Biochemist: The target is a DUF6429 family protein: MEYDEKLIEEAVLALLTTFSFDNGNSWQGHDFQIMNRLHEQGFISNPVNKNKSIWLTQEGLERGRQIADRLFGAAPEALAGP

The starting minibinder is: MVKELMYKVLKVLFGPDFEVDLDELDKITIYAKKVKDEDGYPIPQLIAVDKNGNILKKTGDYEYEEEIAYLPLSDALNGLKKVLENN

Computed backbone of the complex, before any changes:
């Protein structure tokens, strides 16, 4: 995997986590290659479905949170408030 | 280079028809809103907004109920830049 593609995957996962609700409901995304790679790694539910959302797994939420903390520096405005 | 990577990330989220001037990318905010699908189940909608409040792209045409989160892309670009500098 090229460096850029891995970083894009990590950034996507971090954003899916940031924009998630109800313990992992998040946006499905439009790039099937990237979304499928996240699914293959065990981070999200199958992106090939008729719904417009996916579920982050517990591992996906944990990994996405770690990346978001690194990328966003725990900025309160970037995450939902209380 | 950092903006080009973030632009690719946004095309994953918003689709390949997401078009914005890269020079304006750090002035965009992404909102995530809780909306209801056709069956009444809550789902997220992402909305990209410029510095003037103009909506640049939405992932759907749903009426929203509640804001989930927002992210100024200046913050995301700064974070991505730090990651690249530490490689």

Structural biologist: All structures and effects on binding here are computed, and none has been checked by experiment.

Biochemist: What do the binder swaps F14T and L84I do?

Structural biologist: The design ranks lower, so the start remains the running best. Position 14 only grazes target H30 either way. In helix 3, L84 packs against target Y3 and L7, whereas the beta-branched isoleucine reaches only L7. Binder P44 and I68 also lose target F21, though binder Y41 gains it. Thinner packing may explain the drop.

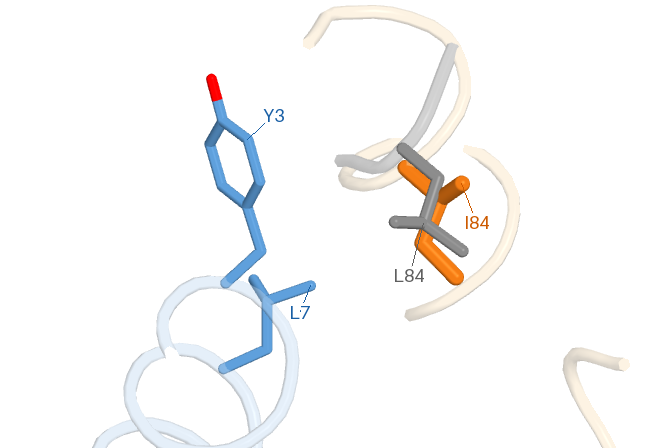
L84I beside target Y3 and L7, with the old side chain gray, the new one orange and target residues blue. The close-ups each come from a single predicted structure, whose polar contacts are dashed; the text counts only contacts that most of the models share.

Biochemist: What about K34Q with D75E?

Structural biologist: It ranks about level, and neither is kept. Glutamine in strand 1 still rests on target F21 but gives up lysine's salt bridge to target D22, suggesting that bridge is dispensable. Position 75 stays peripheral, brushing target A75 instead of L71.

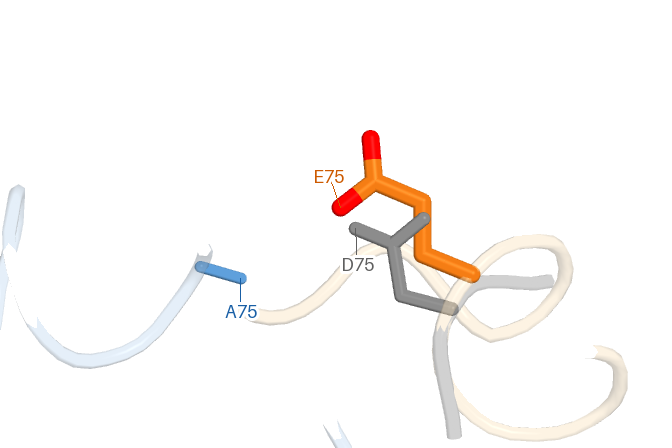
D75E with target A75.

Biochemist: And L46F with L80K?

Structural biologist: That pair underperforms in silico and is dropped. In strand 2, phenylalanine meets target F19 and W27 just as leucine does. In helix 3, lysine loses leucine's packing on target L7 and merely skims target L71 and F72. A charge beside these hydrophobic residues is the likelier problem, though the swaps aren't separated.

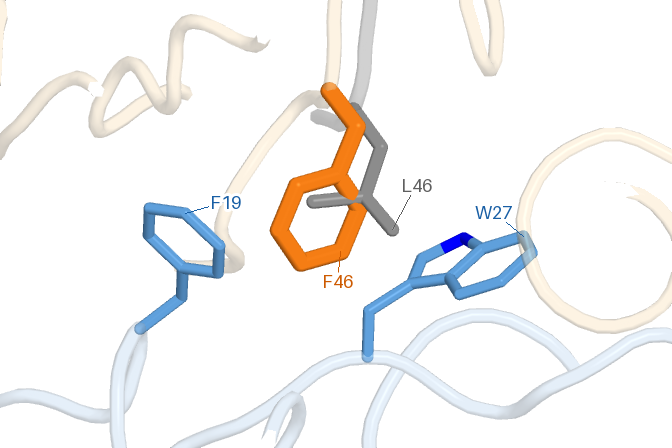
L46F with target F19 and W27.

Biochemist: How do A69M and L71Y fare in strand 4?

Structural biologist: They tie with the start, which stays. Methionine keeps target F19 and trades L79 for F21. Tyrosine adds target L15 and P76 to leucine's F19 and F72. Losses elsewhere, including binder L13 against target W27, may offset the extra reach.

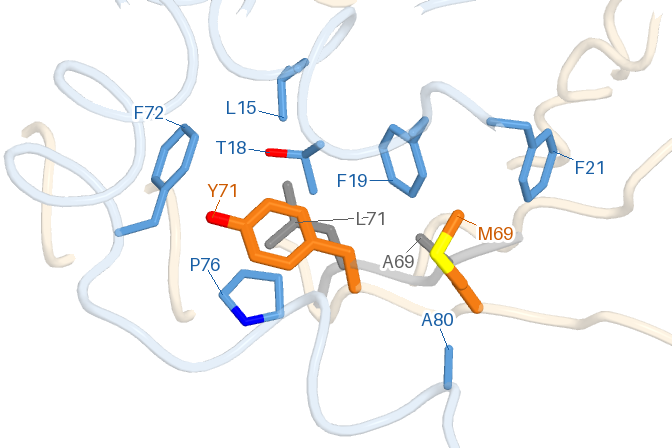
L71Y and A69M among target residues including L15, F19, F21, F72 and P76.

Biochemist: Does V9I with K34E change anything?

Structural biologist: The ranking holds steady, and neither is kept. Isoleucine in helix 1 retains target I8 and A11 but loses V12. Glutamate stays on target F21 while putting a like charge near target D22. Even reversing the charge at 34 appears tolerable.

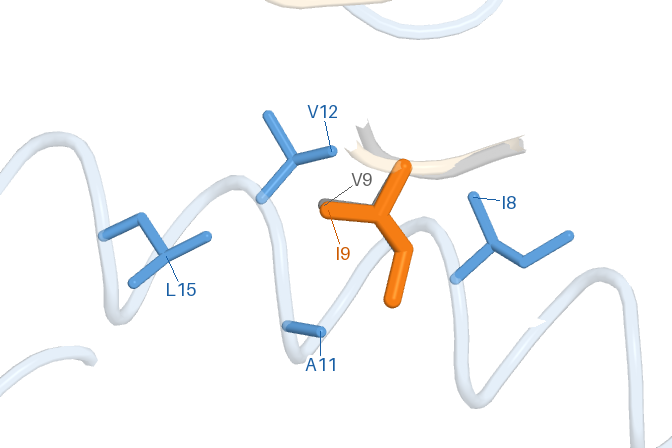
V9I with target I8, A11, V12 and L15.

Biochemist: What happens with G15S and P44I?

Structural biologist: They come out even, so the start stands. Serine turns a glancing loop contact with target H30 into packing, and binder P16 joins in. Isoleucine in strand 2 covers the same target F21, S26 and W27 as proline. Binder L13, however, loses its packing on target W27.

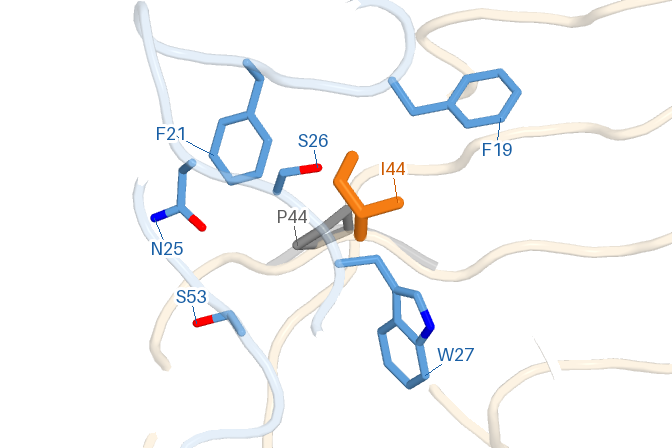
P44I with target residues including F21, S26 and W27.

Biochemist: And P44L with A69T?

Structural biologist: By the score it is equivalent, and it is set aside. Leucine adds target F19 to proline's contacts, while threonine keeps target F19 but loses L79. Proline's ring seems unnecessary at 44.

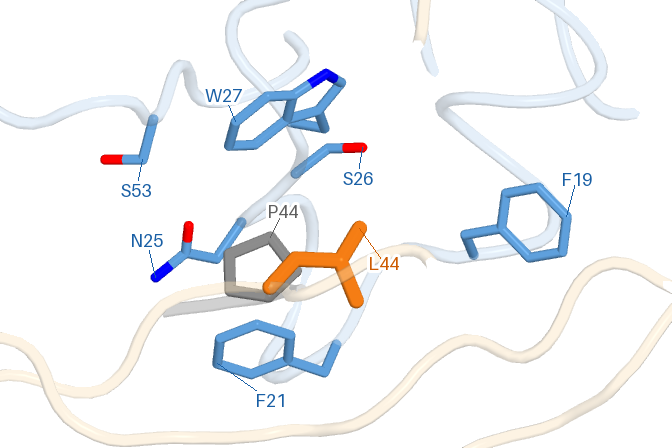
P44L with target residues including F19, F21, S26 and W27.

Biochemist: What comes of K8Y with A69S?

Structural biologist: The rank is about the same, and nothing carries forward. Tyrosine in helix 1 keeps target I8 and hydrogen-bonds to target D31. Serine exchanges alanine's packing on target F19 and L79 for a hydrogen bond to the target T18 backbone. Such bonds replace ones to water, so they may add little.

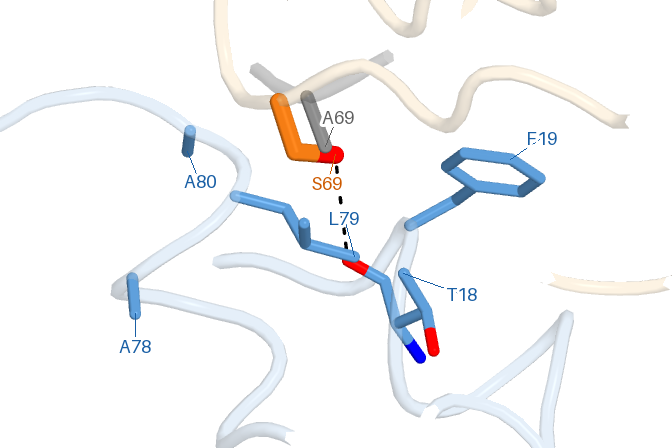
A69S with target residues including T18, F19 and L79.

Biochemist: How about P44M with A69M?

Structural biologist: It performs comparably in silico, leaving the start in place. M44 lies on target F19 and F21, giving up S26 and W27, and M69 retains only target F19. Both positions seem accommodating, with no evident reward for length.

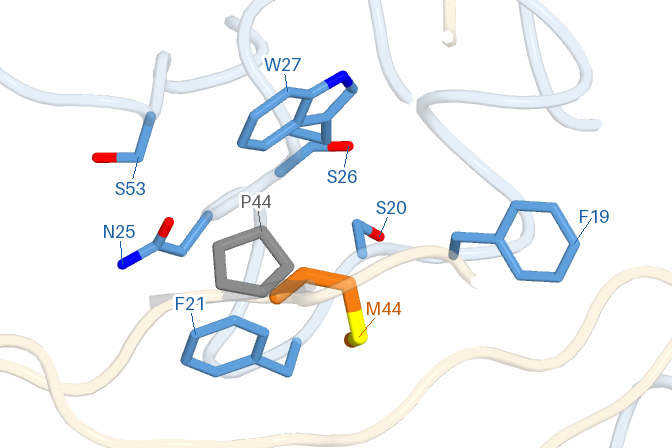
P44M with target residues including F19, F21, S26 and W27.

Biochemist: What do E67N and L80W do?

Structural biologist: This design ranks higher and becomes the running best. Position 67 in strand 4 has no stable target contact before or after. Where L80 packs only on target L7, tryptophan spans target L7, A11 and L71, and its backbone hydrogen-bonds to that of target L71. The broad ring plausibly fills this hydrophobic patch better. But binder E38, I43 and Y62 also engage target K52, so the credit is uncertain.

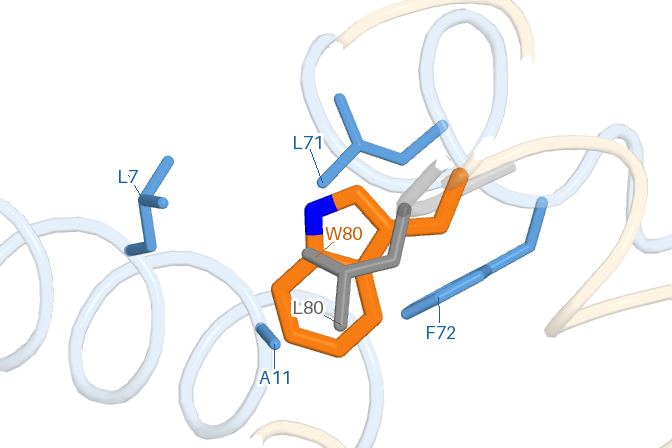
L80W with target L7, A11, L71 and F72.

Biochemist: On that background, what about F14A and L46R?

Structural biologist: It ranks far lower and is discarded. No reliable complex is predicted, so there are no new contacts to read. F14 only grazes target H30, while L46 sits against target F19 and W27. Burying arginine's charge there could be costly, though losing F14 might also unsettle the binder's fold.

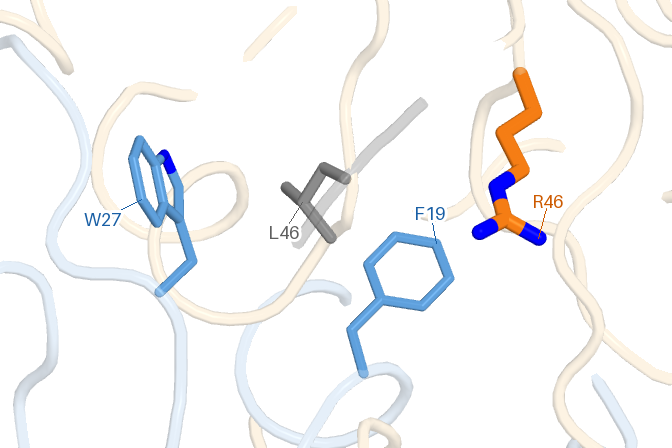
L46R with target F19 and W27, the variant laid onto the earlier design's pose.

Biochemist: And V9W with G79W?

Structural biologist: It matches the running best and isn't adopted. W9 extends valine's contacts with target I8 and V12 to A11, L15 and F72, and hydrogen-bonds to the A11 backbone. In helix 3, glycine hardly reaches target L71, whereas W79 covers target R70 through G73. Meanwhile, binder L5 loses target I8, binder L13 its hydrogen bond to target W27, and binder E38 its salt bridge to target K52. The bulk may displace as much as it adds.

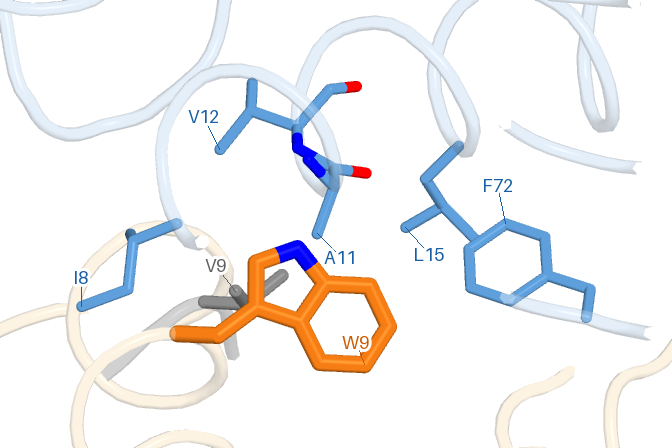
V9W with target I8, A11, V12, L15 and F72.

Biochemist: How does L13M with I43A compare?

Structural biologist: It outperforms the running best in silico and replaces it. Methionine in helix 1 keeps target L15 and W27 and reaches F19, although leucine's backbone hydrogen bond to W27 goes. Its flexible chain may fit better between the rings. Alanine in strand 2 gives up isoleucine's packing on target K52 and S53, and binder P44 picks up S53. Either swap could be responsible.

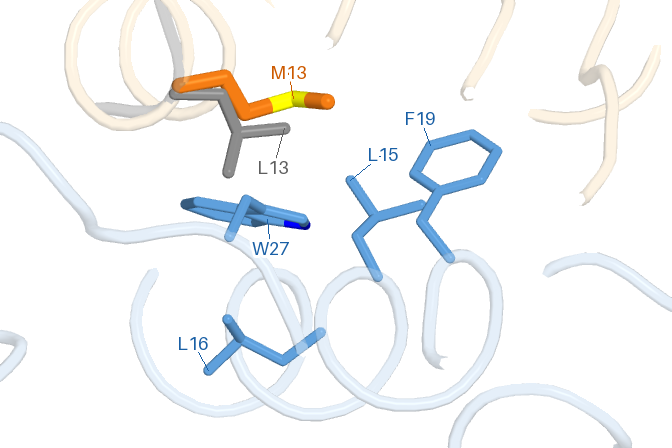
L13M with target L15, L16, F19 and W27.

Biochemist: What about P42S with G60Q?

Structural biologist: That one is inferior by the score and isn't kept. Serine in strand 2 touches target F21 as proline does. Glutamine gives loop position 60 a contact with target K52 that glycine lacks, while binder W80 loses target F72. The contacts don't clearly explain the result; proline's rigidity may matter.

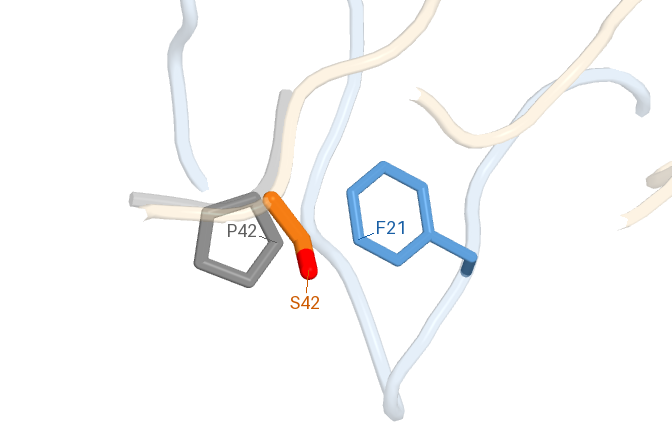
P42S with target F21.

Biochemist: And G60Q with Y62G?

Structural biologist: It is superior by the score, so both swaps join the running best. Q60 again packs on target K52, and loop position 62 has no lasting target contact as tyrosine or glycine. Elsewhere, binder K33 hydrogen-bonds to the target G81 backbone and binder I55 meets target P82. Since G60Q appears in both this design and the previous one, its partner swap seems to matter, perhaps through loop shape.

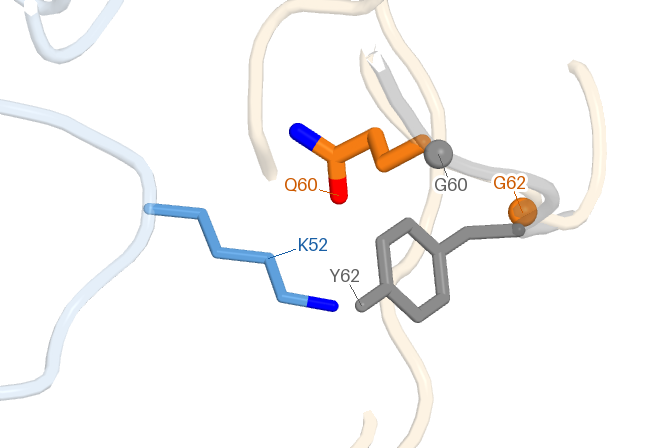
G60Q and Y62G with target K52.

Biochemist: What is the effect of A43G and L71E?

Structural biologist: The design ranks much lower and is dropped. Position 43 only brushes target F21 either way, but glycine can weaken a strand. Glutamate at 71 still lies against target F19, placing a carboxylate where leucine offers a nonpolar surface, probably a poor match. Binder M6, K33 and P42 also lose contacts.

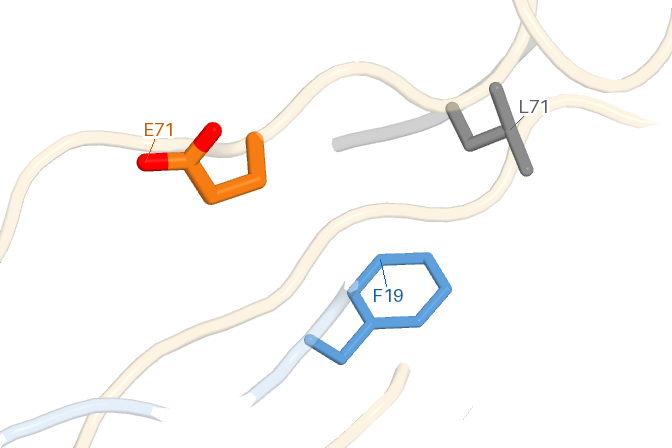
L71E with target F19, the old binder laid onto the new pose.

Biochemist: How about A69S with L71P?

Structural biologist: It underperforms badly in silico, and the running best stays. Both positions lose target F19: serine has no consistent contact, and proline just grazes target T18. Binder Y70 shifts onto target T18 and F19, and binder Y31 loses target G81 and P82. A69S is tolerated in an earlier design, so I suspect proline, which lacks a backbone NH and can distort strand 4.

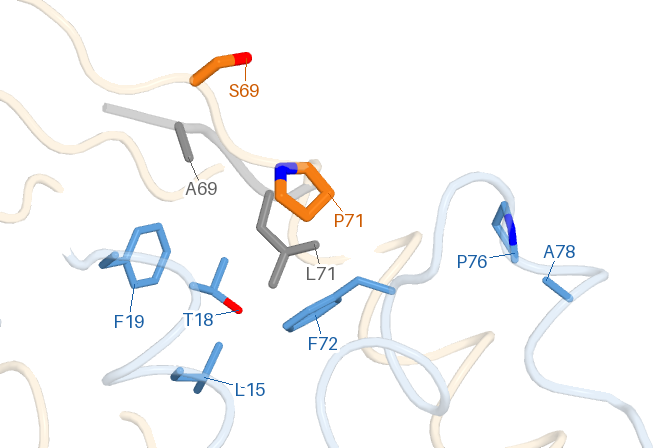
A69S and L71P among target residues including T18, F19 and F72.

Biochemist: And V49F with Y70W?

Structural biologist: It ranks far below the running best, with no trustworthy binding pose predicted, and is discarded. Before the swaps, V49 in strand 2 packs on target P82, and Y70 in strand 4 on target P76, E77 and L79. Larger rings might crowd the target's C-terminal tail or the binder's own core, but I can't tell which swap matters.

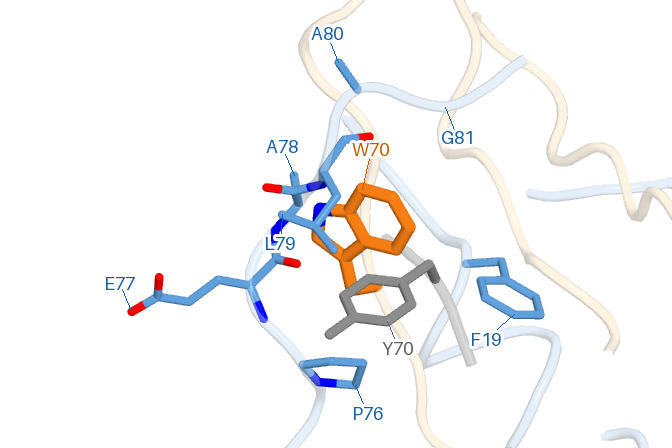
Y70W with target residues including P76, E77 and L79, the variant laid onto the earlier design's pose.

Biochemist: Which design is best overall?

Structural biologist: The one carrying L13M, I43A, G60Q, Y62G, E67N and L80W. It ranks far higher than the start, and its interface is predicted with confidence.

Its sequence is: MVKELMYKVLKVMFGPDFEVDLDELDKITIYAKKVKDEDGYPAPQLIAVDKNGNILKKTQDGEYEENIAYLPLSDALNGWKKVLENN

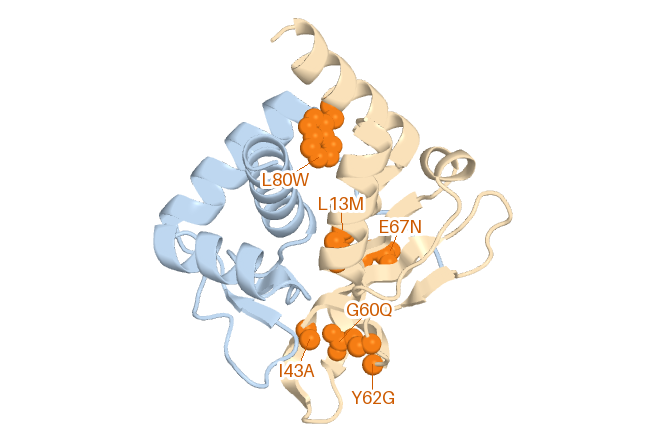
The final complex, with the target pale blue, the binder pale orange and side chains that differ from the start as orange spheres.

Biochemist: So what does this target want from a binder?

Structural biologist: The predictions favor nonpolar cover for target F19, F21 and W27. Binder M13, I30, A32, P44, L46, I68, A69 and L71 supply much of it, with flexible methionine at 13 and uncharged, hydrophobic side chains at 46 and 71. Positions 44 and 69 accept several substitutes.

On the target's helices, they favor aliphatic binder residues L5, V9 and V12 against target I8 and V12, a large aromatic at binder 80 against target L7, A11, L71 and F72, and leucine at binder 84. Around the edge, binder Q60 meets target K52, while binder Y31, K33, V49, N67 and Y70 hold the target's tail through packing and bonds to its backbone. The salt bridge from binder K34 seems optional.

Because the swaps come in pairs, the warnings are inferences: avoid charge at binder 46, 71 and 80, proline at 71, and enlarging 49 and 70 together. Extra contacts alone don't reliably improve predicted binding.